Side-chain replacements in a minibinder against a DUF4287 protein

The target is a DUF4287 domain-containing protein from a Chloroflexota bacterium. Its binding site is a largely helical surface toward the amino terminus, with both charged and nonpolar side chains. The binder is a helical protein of 71 residues. All structures and binding outcomes here are predictions from modeled complexes, not measurements.

Target sequence: MPTVEQGIKSQLRNIEKQYGRSMDELVTLVAKSGLTKHKEVVAMLKQRYGMTHGAAHRVSLVARDRVAPASQVPAAELAPGLQEAYKRLLETIDSMGDDIEHAQKKGYVSLRRRKQFAMLQPGARWINVGLILRQHQSRGRLEPAAKWNALFTHRVRVVVAAADVDHELEAWLRTAYDDAS

Starting binder: GEEELRRKEQALLAEMTPEQREEYKEEKAEWEANMRGAGQELTLELRDAFIKYMARVLALEKAEDAEDALQ

This is the structural model for those sequences.
Amino acid sequence: MPTVEQGIKSQLRNIEKQYGRSMDELVTLVAKSGLTKHKEVVAMLKQRYGMTHGAAHRVSLVARDRVAPASQVPAAELAPGLQEAYKRLLETIDSMGDDIEHAQKKGYVSLRRRKQFAMLQPGARWINVGLILRQHQSRGRLEPAAKWNALFTHRVRVVVAAADVDHELEAWLRTAYDDAS
Amino acid sequence: GEEELRRKEQALLAEMTPEQREEYKEEKAEWEANMRGAGQELTLELRDAFIKYMARVLALEKAEDAEDALQ
């Protein structure tokens, strides 16, 4: 029996064939457009490439799922669950010492002692936690960061405070903090 | 089963504008044609996945509309 994953892959292959571009190319085109809203991406794909409504929907969501959110959402505008997670992250980090500088950048906050050890980038669907962990191998939730942000070794995606801001993430943050002394 | 999928789909359609319903109908027909053209059987699992996918699309559009209204 075909799986849901196999059905999605078939749809993606049909889109690639019909429009003569790989999904990687289409995702890149969406990213380069600078458009972050689903409706705007769909309209652009239909207008620029003559995509059907269904193909444009699928490409828009694939781009959204593959690329870390480029949209920068002020912490106060996050959905309530993400606001709670962001607040919990800051509380956890600030409890580690009184020597942490919060350097606000365009779309994220850099967390520094003598040097940068982490960053928090709120997005519409998750918060990206960038970490500098020189001795850790990537696995599970601890993703390599290079394709997302080359200044960091790892990324952890946080969606729900209770599930995602846990002892494991705290330990990683603690290690990054300690190493930045 | 079949009845649960029909109820899910009707609930989803009830949340749509007439324009969104027309787009849904076109997208569903295209999706079904794509699956059949690829030799895929339209199992209950695959059809449920399509409904969930369209619910996600609608949720994104509603969230964007709500955000725009606050601007």

Each variant is made from the running best, initially the starting binder, and compared with it. When replacements are made together, the outcome belongs to the pair.

When E30T and A49K are put into the binder, predicted affinity falls. Binder Glu30, in helix 2, hydrogen-bonds to target Thr52, while Ala49, in helix 3, rests against target Val4. Threonine may be too short to reach, and lysine is a long, charged neighbor for valine. The variant has no reliable modeled placement, so these explanations are tentative.

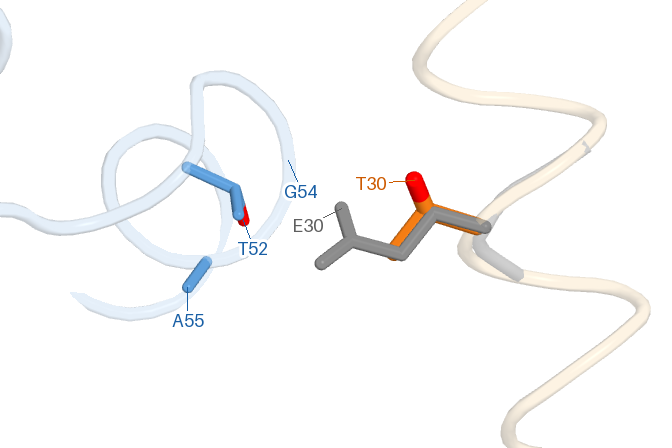
E30T, overlaid on the earlier pose near target Thr52, Gly54 and Ala55, with the old side chain gray, the new one orange and target residues blue. Here and below, any dashes link polar atoms that lie close in one sampled model; some don't hold up in repeat predictions, and the text doesn't count them.

L60Q with E64T makes predicted binding much weaker. In binder helix 3, Leu60 lies against target Arg64, and Glu64 hydrogen-bonds to the backbone of target His38 and Lys39. Again the complex cannot be modeled with confidence, but the pair plausibly gives up both nonpolar packing and a carboxylate able to reach that backbone.

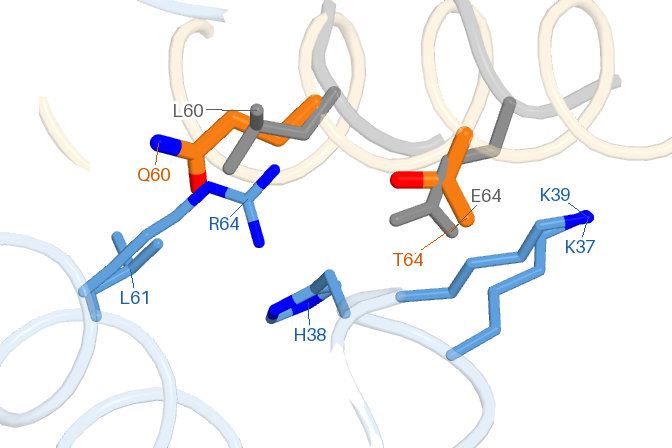
E64T and L60Q, overlaid on the earlier pose near target Lys37, His38, Lys39 and Arg64.

Modeling suggests that, with Q40F and Y53F, the binder gains a great deal of affinity. In a binder loop, Gln40 trades a hydrogen bond to target Ser10 for phenylalanine packing against Gln6, Gly7 and Ser10. Glycine, lacking a side chain, leaves room for a ring to approach. In helix 3, Phe53 loses the tyrosine's hydrogen bond to the backbone of target Arg58 but still nestles against His57, Arg58 and Leu61. Nonpolar contact may be worth more here than the bonds surrendered. This variant becomes the running best.

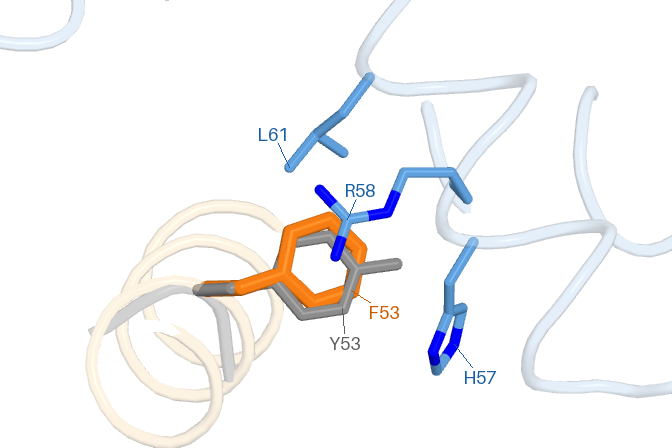
Y53F beside target His57, Arg58 and Leu61, with the old binder overlaid on the new pose.

The pair A59D and D65S signals a large possible loss of affinity. Both lie in binder helix 3, where Ala59 has no lasting target contact and Asp65 forms a salt bridge with target Lys39. Serine cannot supply that charge, and aspartate is a poorer helix former than alanine. Either could matter, but the modeled arrangement is too uncertain to say.

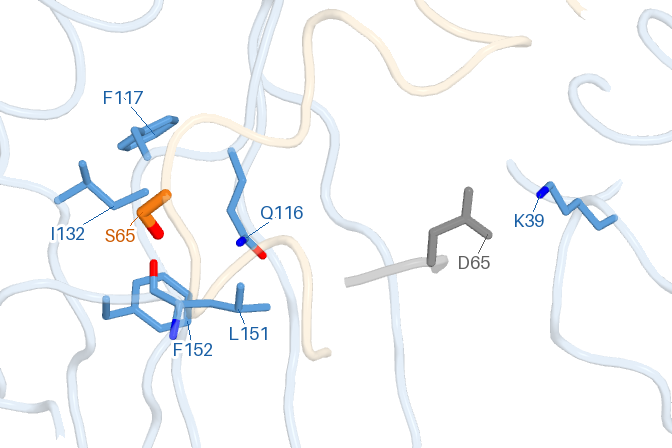
D65S, overlaid on the earlier pose, with target Lys39 among the residues drawn.

E27D with L70A yields a binder predicted to grip the target more firmly. Binder Glu27, in helix 2, touches target Gly54 and hydrogen-bonds to His57. The shorter aspartate instead lies against His53 and Gly54 and bonds to the Gly54 backbone, where exposed amide groups near the start of a helix would suit a carboxylate. Binder Asn34 also gains a hydrogen bond to target Asn14, and binder Leu46 meets target Pro2. Position 70 has no steady contact before or after, although its contribution cannot be excluded. Both replacements are carried forward.

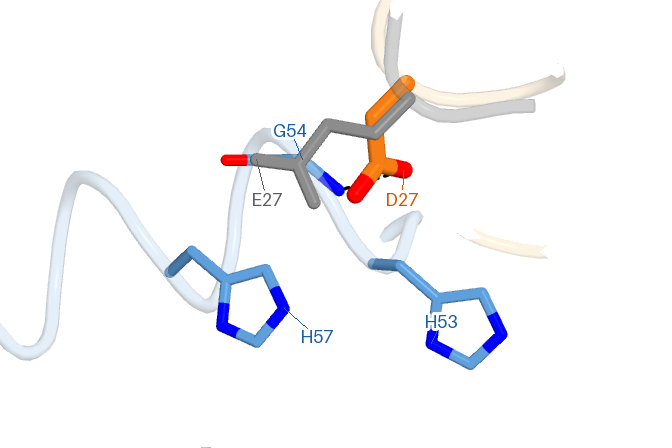
E27D beside target His53, Gly54 and His57.

Against the target, the R56H and E61A variant is predicted to perform worse than the running best. In binder helix 3, Arg56 lies along target Leu61 and forms a salt bridge with Asp65, whereas histidine only grazes Leu61. Alanine at 61 loses the glutamate's contacts with target His38 and Lys39. Both shorter side chains appear to leave useful partners out of reach.

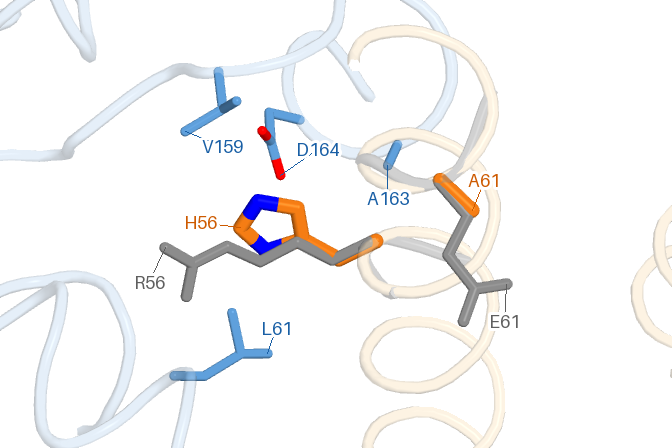
R56H and E61A, with target Leu61 among the residues drawn and the old binder overlaid on the new pose.

When Q10E and L60I are introduced, predicted affinity holds about steady. Binder position 10, in helix 1, stays out of regular contact. Isoleucine at 60 retains the leucine's packing against target His38 and Arg64 and adds Leu61, suggesting that either nonpolar shape is acceptable. The running best is unchanged.

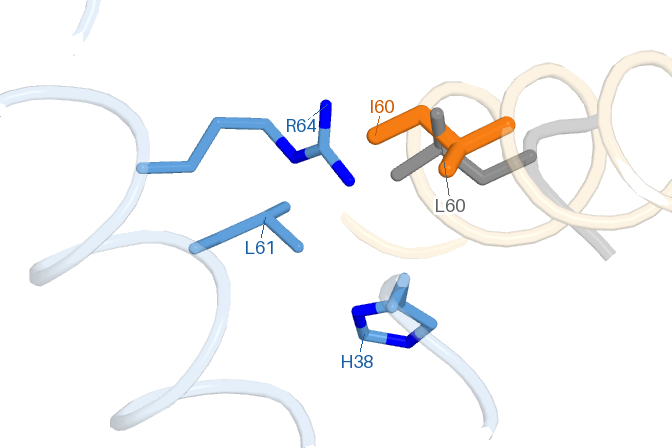
L60I beside target His38, Leu61 and Arg64.

A49L with E61R makes computed binding far weaker. Leucine at binder position 49 keeps contact with target Val4 and extends to Ile8, but arginine at 61 leaves target His38 and Lys39 and merely brushes His53 and His57. The binder's contacts with target Asn14 and Pro2 also disappear. A positive charge probably sits poorly near Lys39, and the larger leucine may nudge the helices apart.

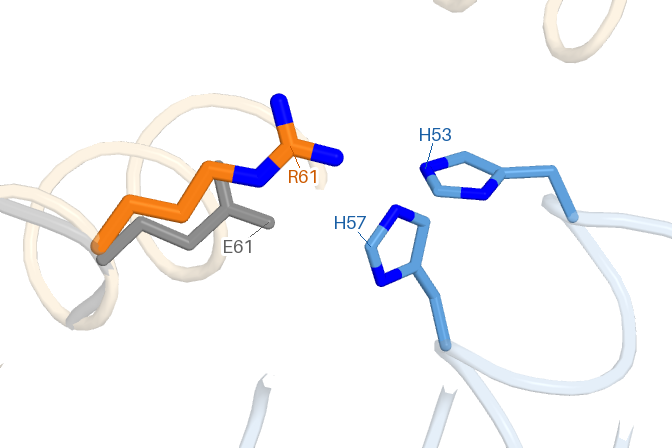
E61R near target His53 and His57, with the old binder overlaid on the new pose.

Modeling suggests that E30Q and D68L cost the binder affinity. Glutamine at 30 preserves the hydrogen bond to target Thr52. Leucine at 68, near the end of helix 3, loses the aspartate's salt bridge to target Lys37, although binder Glu67 takes up that partner. The binder also loses its contact with target Asn14 and a salt bridge from its Glu64 to target Arg64. Removing two negative charges may be unhelpful against so basic a site.

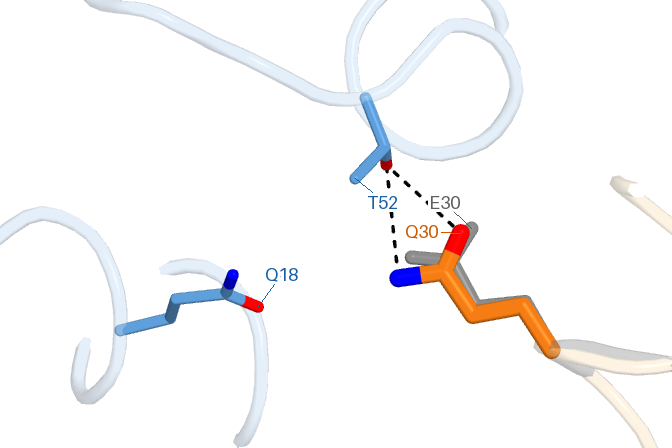
E30Q near target Gln18 and Thr52, with the old binder overlaid on the new pose.

The pair G37A and E45R signals a possible gain in affinity. Binder position 37, in helix 2, has no regular target contact as either residue, and in helix 3 Arg45 only skims the target Val4 that Glu45 rested against. Elsewhere, binder Trp31 settles against target Gly7 and Gln11, while Phe40 leaves target Ser10. The replaced residues' own contacts do not explain the result, though alanine may steady the helix that carries Trp31. This variant becomes the running best.

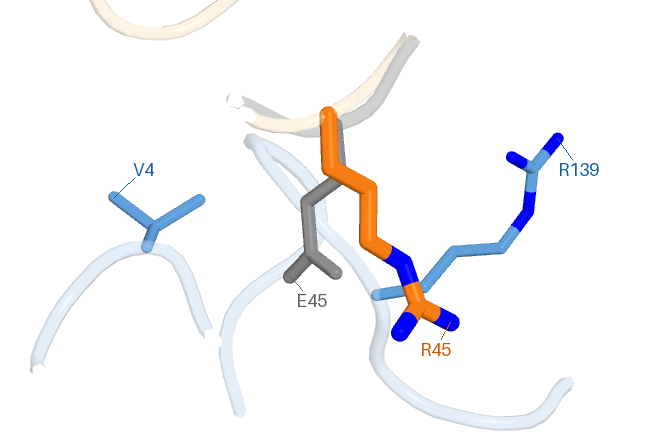
E45R with target Val4 and Arg139, the old binder overlaid on the new pose.

E61R with A63D yields a binder expected to hold the target less firmly. Binder position 61 again gives up target Lys39, the arginine making only glancing contact with His57. Its helix 3 neighbor at 63 makes no steady contact either way, and binder Trp31 loses its packing. A second loss with E61R strengthens the case against this charge reversal without isolating it.

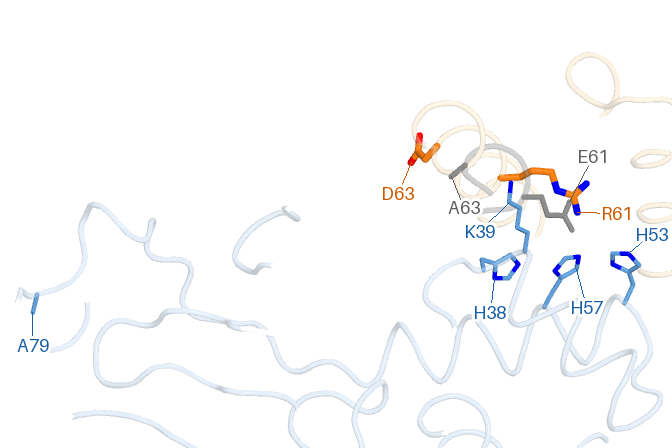
E61R and A63D, with target His38, Lys39, His53 and His57 among the residues drawn.

The E26S and V57L variant is predicted to perform worse than the running best. Binder Glu26, in helix 2, hydrogen-bonds to target His53, a contact the short serine does not maintain. In helix 3, leucine at 57 keeps the valine's contact with target His57 and adds His38. The lost bond may outweigh the added packing, or leucine may crowd the space.

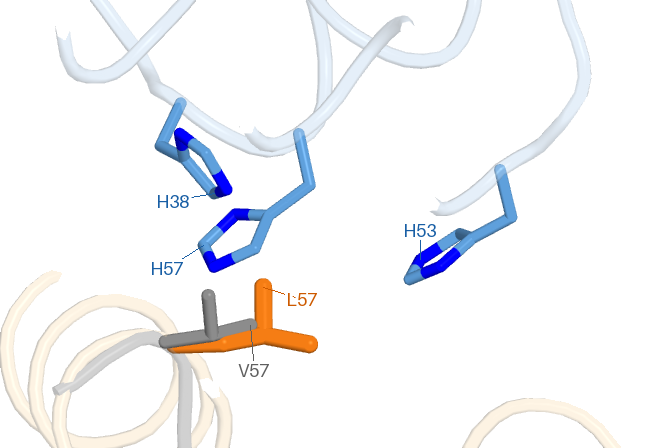
V57L near target His38, His53 and His57, with the old binder overlaid on the new pose.

When L46F and E64Q are put into the binder, predicted affinity falls sharply. Early in helix 3, the residue at 46 shifts from target Pro2 to Thr3, Val4 and Gly7, and binder Trp31 loses Gly7, perhaps displaced by the new ring. Glutamine at 64 keeps the backbone bond to target His38 but loses Lys39. As with E64T, the result is consistent with a need for a full carboxylate at this loop-to-helix turn of the target.

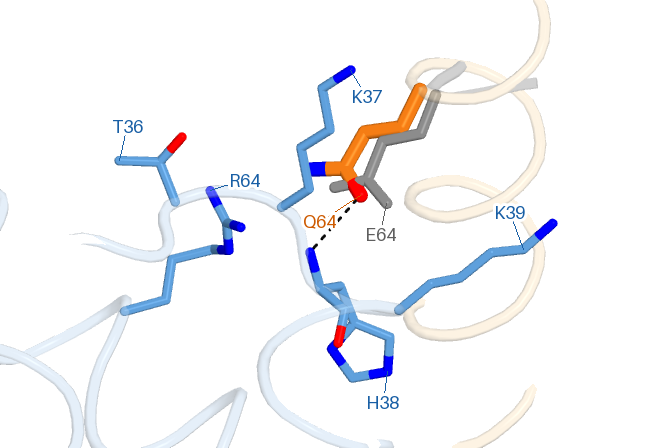
E64Q near target Lys37, His38 and Lys39, with the old binder overlaid on the new pose.

F53M with L60K makes modeled binding weaker. Methionine at binder position 53 still touches target Arg58 and Leu61 but loses His57, which binder Met54 now contacts. Lysine at 60 keeps the leucine's packing but brings a positive charge close to target Arg64, and binder Glu64 loses its bond to the target Lys39 backbone. Repulsion and the missing ring are both plausible causes.

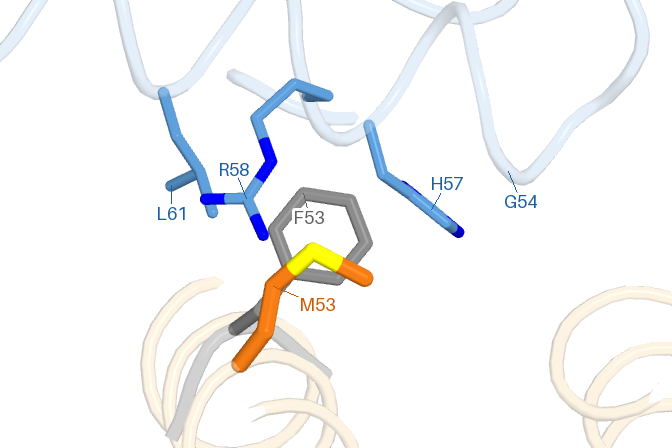
F53M beside target Gly54, His57, Arg58 and Leu61.

Modeling suggests that, with D48Y and R56L, the binder loses much of its affinity. Binder position 48, in helix 3, remains without steady contact. Leucine at 56 touches target Leu61 and Arg157 but cannot form the salt bridge to Asp65, and the binder's Trp31 packing and Asn34 hydrogen bond also vanish. Together with R56H, this suggests that arginine's charge and reach matter beyond its contact with Leu61.

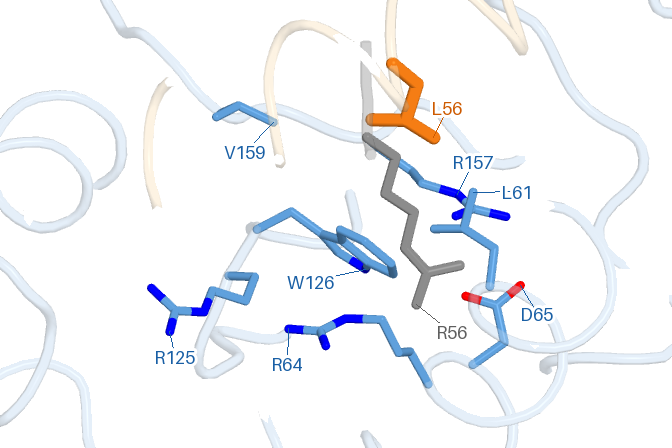
R56L with target Leu61, Arg64, Asp65 and Arg157.

The pair G1S and E41P signals little or no change in predicted affinity. The binder's first residue has no steady contact either way. In the loop before helix 3, Pro41 rests against target Pro2, which Glu41 scarcely reaches. This peripheral contact apparently adds little, and the pair is not retained.

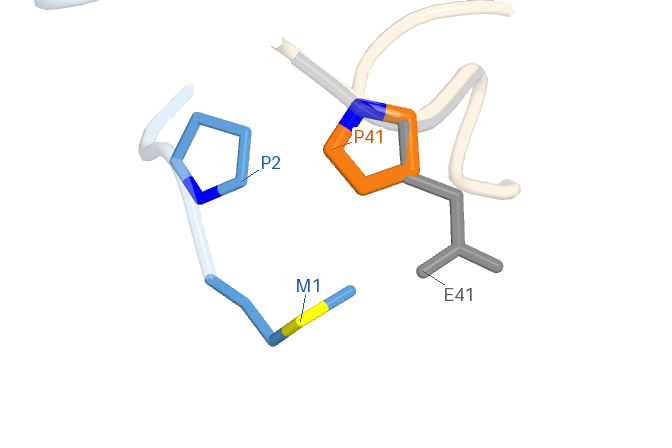
E41P beside target Met1 and Pro2.

The best design overall carries E27D, G37A, Q40F, E45R, Y53F and L70A. Its interface is modeled with confidence, and it is predicted to bind far better than the starting binder.

Final binder: GEEELRRKEQALLAEMTPEQREEYKEDKAEWEANMRAAGFELTLRLRDAFIKFMARVLALEKAEDAEDAAQ

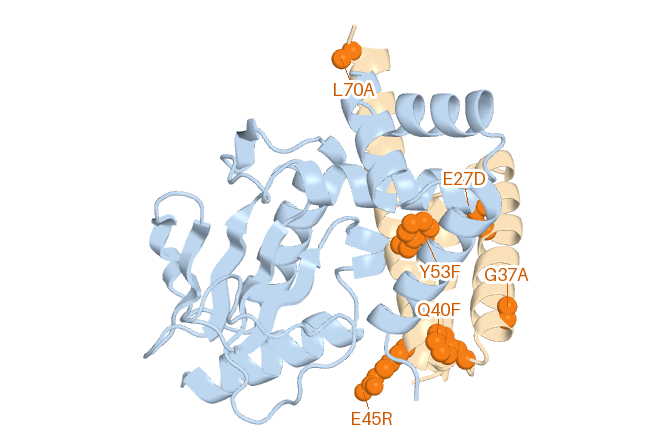
The whole final complex, with the target pale blue, the binder pale orange and side chains that differ from the start shown as orange spheres.

The predictions favor nonpolar packing bordered by well-matched charges, though the paired replacements leave each position's share uncertain. Binder Phe40 and Trp31 cover the target's first helix around Gly7, with Leu46 against its Pro2 and a small Ala49 against its Val4. Binder Phe53 supplies a ring against target His57, Arg58 and Leu61, with valine favored at 57 and leucine or isoleucine at 60.

Around this packing, the models favor binder Glu26, Asp27 and Glu30 facing target Thr52 to Gly54, and binder Arg56 reaching target Asp65. The target's stretch from Lys37 to Lys39 calls for acidic binder residues at 61, 64, 65 and 68, with Glu64 bonding to its backbone. The predictions argue against removing those charges, placing positive ones at binder positions 60 or 61, or enlarging positions 46, 49 and 57 simply to add contact.